Side-chain substitutions in a nanobody against a HIT domain-containing protein

The target was a HIT domain-containing protein from Candidatus Saccharibacteria bacterium.

Target sequence: METKNDGQDVVVLETQYWRASLVSDQRSLGRMFVTLLEHKESLSELNEAEFRDLLFVTKSLEGSLRETYQPTHFNWSCLMNNAVRDCQPTHVHWHLHPRYDREVIVNGETFIDGNDDKIPHHASPETLEIIRSDLVNNIPEDI

Starting nanobody, numbered sequentially along the chain: EVQLVESGGGLVQAGGSLRLSCVASGIYLSDYPMAWYRQPPGNERDWVATIFLSLIGYADSVKGRFTVSRDNAKNTLYLQMNSLEPEDTATYYCWDDENQIWGQGTLVTVSS

Modelled complex:
Amino acid sequence: METKNDGQDVVVLETQYWRASLVSDQRSLGRMFVTLLEHKESLSELNEAEFRDLLFVTKSLEGSLRETYQPTHFNWSCLMNNAVRDCQPTHVHWHLHPRYDREVIVNGETFIDGNDDKIPHHASPETLEIIRSDLVNNIPEDI
Amino acid sequence: EVQLVESGGGLVQAGGSLRLSCVASGIYLSDYPMAWYRQPPGNERDWVATIFLSLIGYADSVKGRFTVSRDNAKNTLYLQMNSLEPEDTATYYCWDDENQIWGQGTLVTVSS
Repeated sequence: METKNDGQDVVVLETQYWRASLVSDQRSLGRMFVTLLEHKESLSELNEAEFRDLLFVTKSLEGSLRETYQPTHFNWSCLMNNAVRDCQPTHVHWHLHPRYDREVIVNGETFIDGNDDKIPHHASPETLEIIRSDLVNNIPEDI
Repeated sequence: EVQLVESGGGLVQAGGSLRLSCVASGIYLSDYPMAWYRQPPGNERDWVATIFLSLIGYADSVKGRFTVSRDNAKNTLYLQMNSLEPEDTATYYCWDDENQIWGQGTLVTVSS
């Protein structure tokens, strides 16, 4: 496995070790992947610098999300899929799911954090860029 | 409803090239790990390549000959196959790891 940037990610933050990019399905407004830039297959393979930098990333992203959209809480999961069982390589990445108890409107689109019906909400490219730009602008300066 | 539709298969001479496409609907392929698999006649499905965000991996048997790529605006996954060998003859499938969905497959036959 290797990383190649094809310029198609909707990047909110990139550090020396991590890239945070928006998921196009914004069922949970501000959903991101936080992907380790060096290929590693489990969290136990990370070094201290990578973990320390993740702390900076979490503070940056959660701070920006709180300022921009006021979620009630954040769910982070590092899901190992079935790729190992299917003889596929895995890669360390986090799912960041901000959660809400209210509707949020961005660029005229209404985002609802649904419970029972998990209907995709693919933000338009224009709206996704507005989300990205607002989050970037609200990243705390002092962390 | 999630659907994956492969196309681009056919008959090609050894040493030739083909480009396969997989068009996704009901999901955005950019959000999920996507893979190519192949099933040679009478055999099990074998992993070929994976793409997820900027991460790309290949099976040893295809490294340097095959290239996986995506076009997010068209919601399409591609497999460029060069320097084809008779051993590459198989039905090729795209795979959505999150939803556990296969496409219907497209047949590639490489003649000697």

Nothing was measured in the laboratory; every structure and effect described here is a computed prediction.

1. Leucine in place of Tyr28, in the nanobody's CDR1, was predicted to weaken binding. Tyrosine had rested against the target's loop residues Ser24 and His122, and the shorter leucine may have covered them less well. The mutant could not be placed reliably, so the parent was kept.

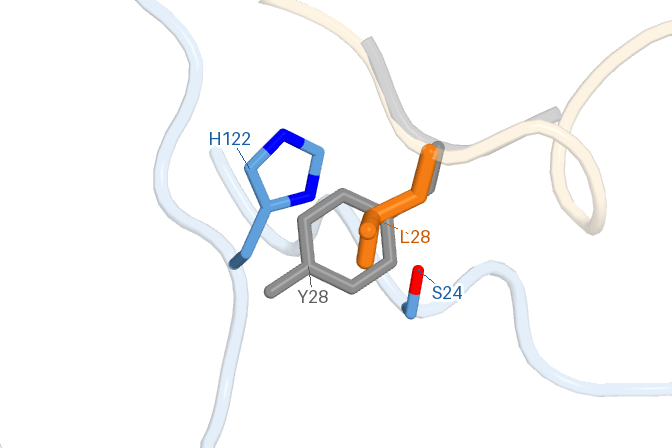
Leucine in place of Tyr28 near Ser24 and His122, with the old side chain gray, the new one orange and target residues blue. Here and below, any dashes link polar atoms that lie close in one sampled model; some don't hold up in repeat predictions, and the text doesn't count them.

2. Arginine in place of Phe52, in CDR2, also weakened predicted binding and was dropped. Phenylalanine had lain against Phe33 and His93 on the target's strands. No dependable model emerged, but a flexible, charged chain was probably a poor partner for these rings.

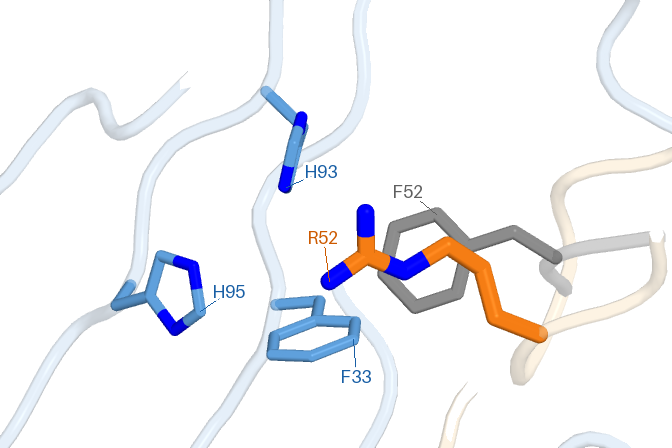
Arginine in place of Phe52, with target Phe33, His93 and His95.

3. Histidine in place of Phe52 was predicted to weaken binding greatly, and the parent stood. The mutant's position on the target was uncertain. Histidine is smaller and more polar than phenylalanine, which suggested that aromaticity alone was insufficient beside target Phe33 and His93.

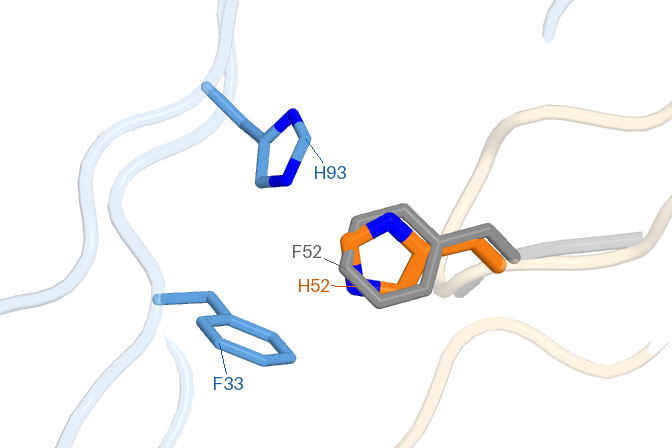
Histidine in place of Phe52, with target Phe33 and His93.

4. Tryptophan in place of Gly57, in CDR2, greatly strengthened predicted binding. Glycine had only grazed target Met1, whereas tryptophan packed against Met1, His39 and His91 and hydrogen-bonded to His39. Its broad ring system probably filled vacant space among these loop residues. Elsewhere, binder Tyr32 gained contacts with target Arg31 and Phe33, while binder Ser54 traded bonds to Lys4 and Arg19 for one to Asn5. This mutant became the parent.

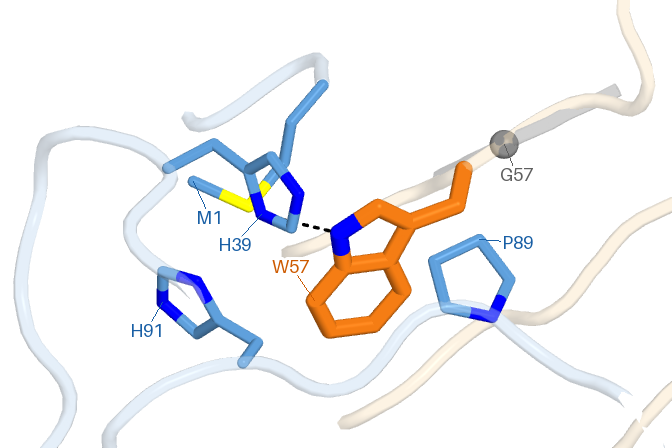
Tryptophan in place of Gly57, with target Met1, His39, Pro89 and His91.

5. With glutamate in place of Asp31, in CDR1, predicted binding weakened sharply. Both acids hydrogen-bonded to the side chain and backbone of target Ser24, but glutamate lost the packing against Val23. The nanobody shifted, separating its Tyr28 from target His122 and breaking the bonds from its Tyr37 to Asp86 and Gln88. The extra methylene apparently could not be accommodated in the original orientation, and aspartate stayed.

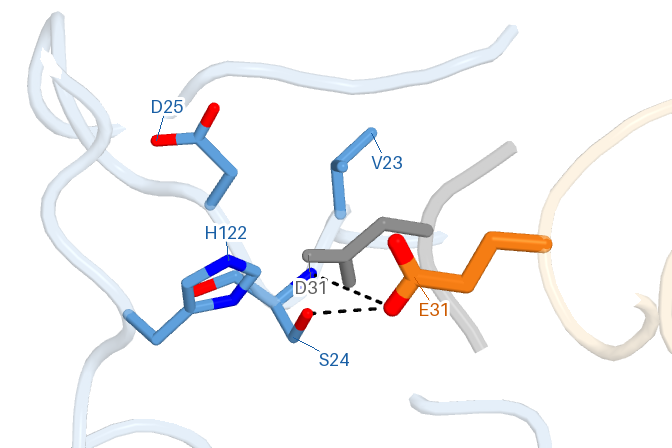
Glutamate in place of Asp31, with target Val23, Ser24, Asp25 and His122.

6. Tyrosine in place of Leu53, in CDR2, was predicted to weaken binding greatly and was set aside. Leucine had packed against target Phe33. A long, rigid phenol may have crowded this strand surface, although without a trustworthy model of the mutant the cause remained open.

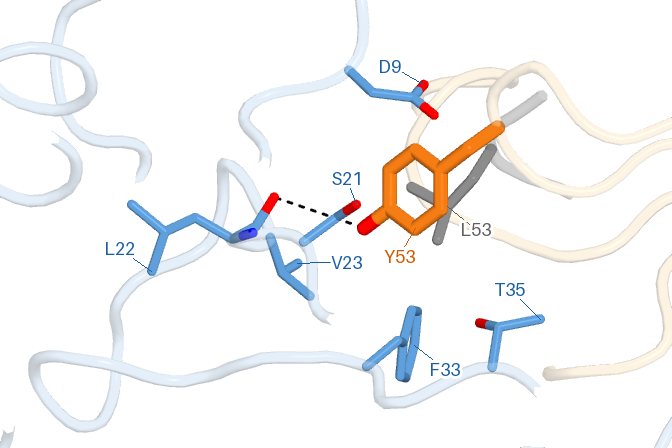
Tyrosine in place of Leu53, with target residues including Ser21, Val23, Phe33 and Thr35.

7. Histidine in place of Phe52, now in the parent carrying Trp57, again weakened predicted binding by a wide margin. Phenylalanine had packed against target Phe33, Thr35 and His93; histidine kept both ring contacts and hydrogen-bonded to Thr35. However, the nanobody moved, and its Trp47 and Thr50 lost hold of target Gln88. The new polar bond seemed a poor exchange for nonpolar packing, and phenylalanine remained.

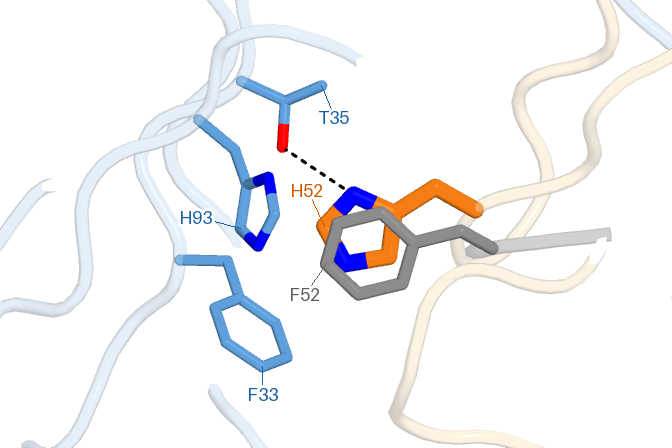
Histidine in place of Phe52, with target Phe33, Thr35 and His93.

8. Serine in place of Trp57 caused a large predicted weakening and was discarded. The model could not settle on a bound arrangement. Serine can hydrogen-bond, but like the original glycine it was presumably too small to span target Met1, His39 and His91 as tryptophan had.

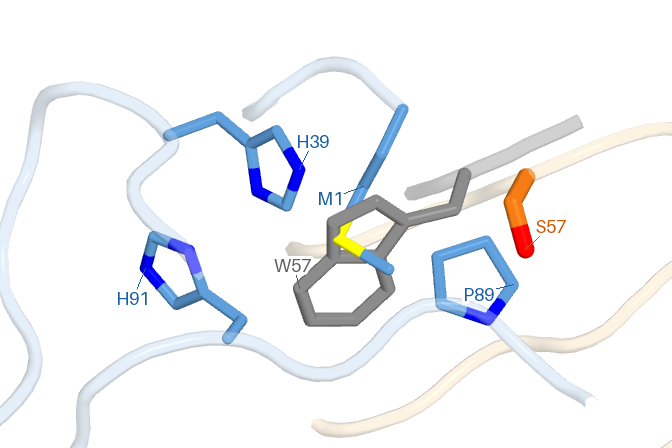
Serine in place of Trp57, with target Met1, His39, Pro89 and His91.

9. Tyrosine in place of Trp95, in CDR3, was predicted to strengthen binding. Both residues packed against and hydrogen-bonded to Asp86 in a target helix, so the direct contacts did not explain the gain. The slimmer ring may have let CDR3 settle closer: binder Asp97 gained a backbone hydrogen bond to target Arg85, and binder Gln100 packed against that arginine. Binder Glu98 also ceased to lie near the similarly charged target Asp25. Tyr95 was carried forward.

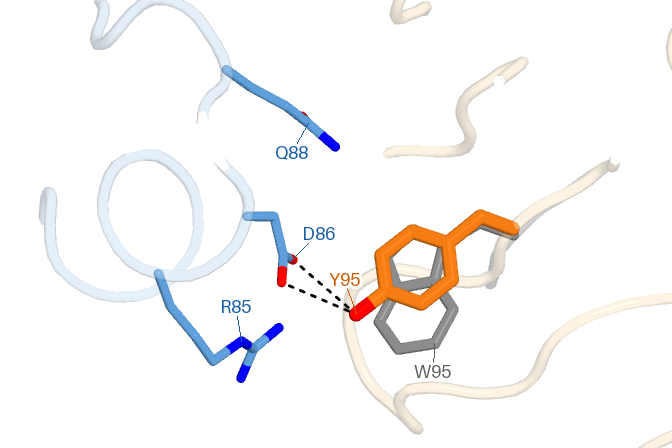
Tyrosine in place of Trp95, with target Arg85, Asp86 and Gln88.

10. Glutamate in place of Asp31, this time alongside Tyr95, once more weakened predicted binding greatly. Aspartate had engaged target Val23, Ser24, His122 and the backbone of Asp25; glutamate retained only Ser24. The nanobody again shifted, losing contacts with target Asp86 and Gln88. Since the charge was unchanged, side-chain length was the likely cause, and the parent was retained.

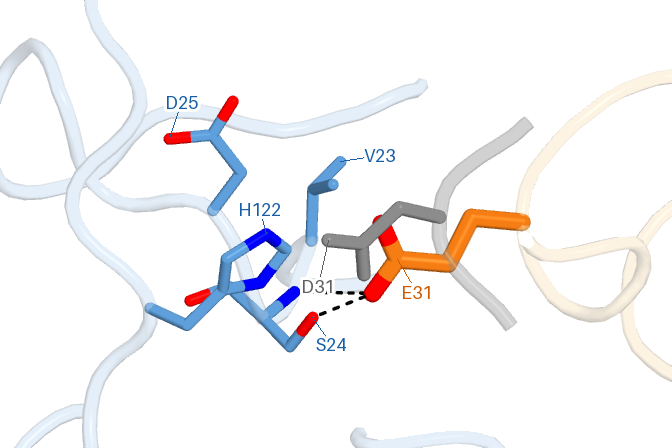
Glutamate in place of Asp31, with target Val23, Ser24, Asp25 and His122.

11. Histidine in place of Leu55, in CDR2, strengthened predicted binding. Leucine had merely packed against target Thr3 and Thr35. Histidine hydrogen-bonded to both while packing against Met1 and Thr35. An imidazole can donate and accept hydrogen bonds, which probably suited these threonines better than a hydrocarbon did. The mutant became the new parent.

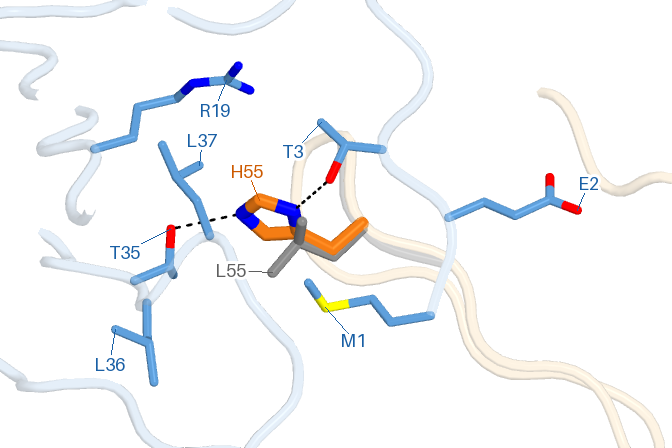
Histidine in place of Leu55, with target residues including Met1, Thr3 and Thr35.

12. Glycine in place of Ala35, in CDR1, was predicted to weaken binding, so alanine stayed. Alanine had just brushed target Gln88, and glycine made no lasting contact. So faint a touch hardly explained the result; removing the methyl group may instead have loosened the nanobody's own structure.

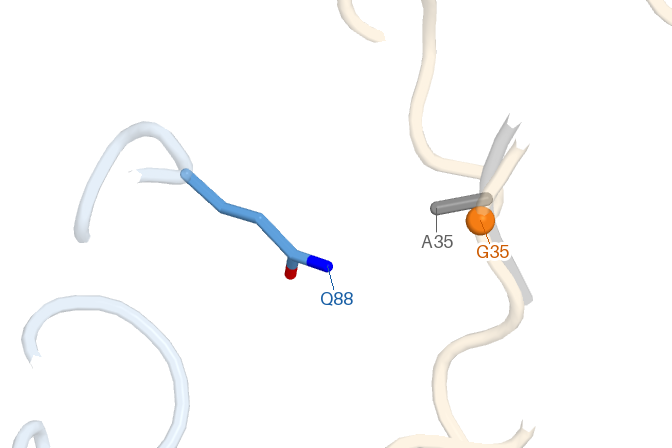
Glycine in place of Ala35, with target Gln88.

13. Phenylalanine in place of Trp57 left predicted binding essentially unchanged, and the parent was kept. Phenylalanine preserved the packing against target Met1, His39, Pro89 and His91 but could not hydrogen-bond to His39. Elsewhere, binder Asp97 exchanged a bond to target Gln88 for a salt bridge to Arg85. Together with glycine and serine, this suggested that position 57 needed a broad ring more than a hydrogen bond.

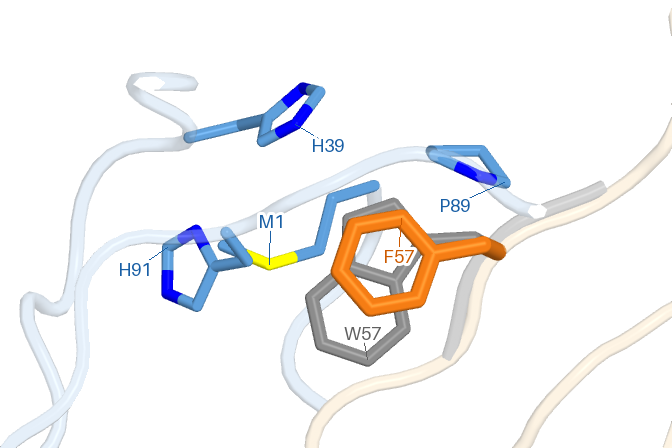
Phenylalanine in place of Trp57, with target Met1, His39, Pro89 and His91.

14. With leucine in place of Phe52, predicted binding weakened, and the substitution was not adopted. Leucine still touched target Phe33 and His93, but binder Asp31 lost its contact with Val23, and binder Ser54 its backbone bond to Lys4. Considering arginine and histidine as well, the site appeared to prefer a side chain that was both flat and nonpolar.

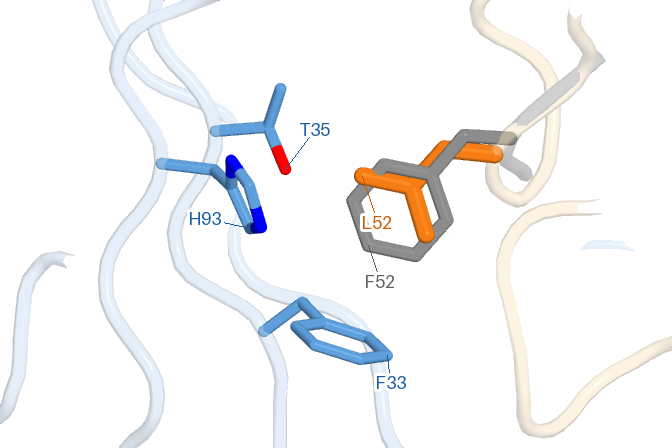
Leucine in place of Phe52, with target Phe33, Thr35 and His93.

15. Histidine in place of Ser54, in CDR2, was predicted to weaken binding greatly and was rejected. Serine had hydrogen-bonded to target Asp9, Arg19 and the backbone of Lys4. Histidine kept the Lys4 and Arg19 bonds and added packing against Arg19, Thr35 and Leu37, but lost Asp9. The neighbouring binder His55 also lost its bond to target Thr35. The larger ring probably disrupted a polar network that a small hydroxyl fitted well.

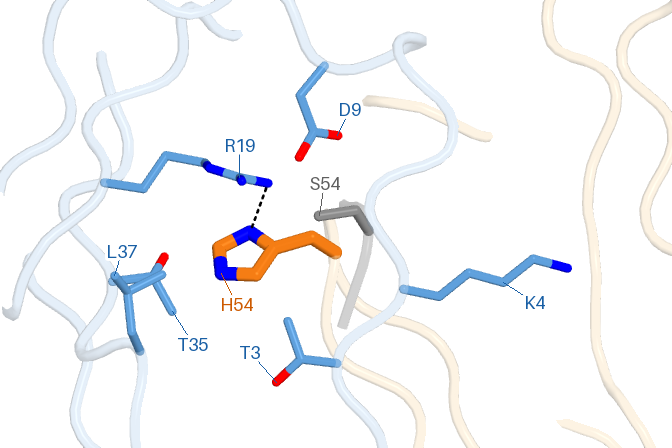
Histidine in place of Ser54, with target residues including Lys4, Asp9, Arg19 and Thr35.

The best design was mutant 11, which combined His55, Trp57 and Tyr95. It was predicted to bind far more strongly than the starting nanobody, with a confidently modelled interface.

Final sequence: EVQLVESGGGLVQAGGSLRLSCVASGIYLSDYPMAWYRQPPGNERDWVATIFLSHIWYADSVKGRFTVSRDNAKNTLYLQMNSLEPEDTATYYCYDDENQIWGQGTLVTVSS

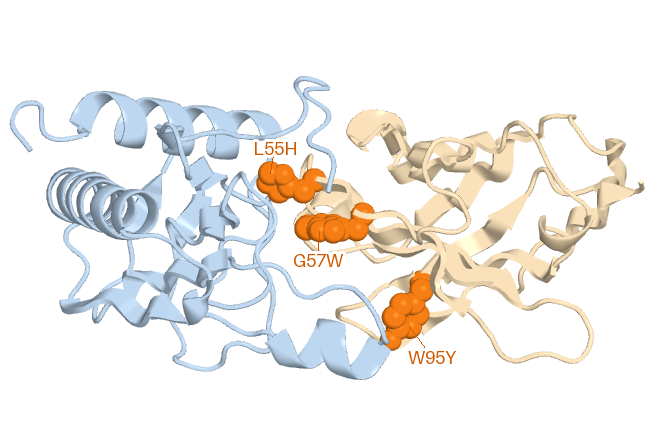
The final complex, with the target pale blue, the binder pale orange and the side chains that differ from the start as orange spheres.

The predictions favored a binder built around CDR2, with phenylalanine at 52 against target Phe33 and His93, and tryptophan or phenylalanine at 57 against Met1, His39, Pro89 and His91. Between these rings, they preferred leucine at 53, a small serine at 54 for target Asp9 and Arg19, and histidine at 55 for Thr3 and Thr35. In CDR1, Tyr28 and the short acid Asp31 suited the target loops bearing Ser24 and His122, while in CDR3 tyrosine at 95 was preferred beside Arg85 and Asp86. The framework also contributed, though it was never varied: binder Tyr37, Trp47 and Thr50 met target Gln88, and binder Arg70 formed salt bridges with Asp6 and Asp9.

The predictions argued against small residues at 57, charged, polar or aliphatic replacements at 52, bulky rings at 53 and 54, a longer acid at 31, leucine at 28 and glycine at 35. Added contacts were not favored when they came at the expense of the surrounding fit.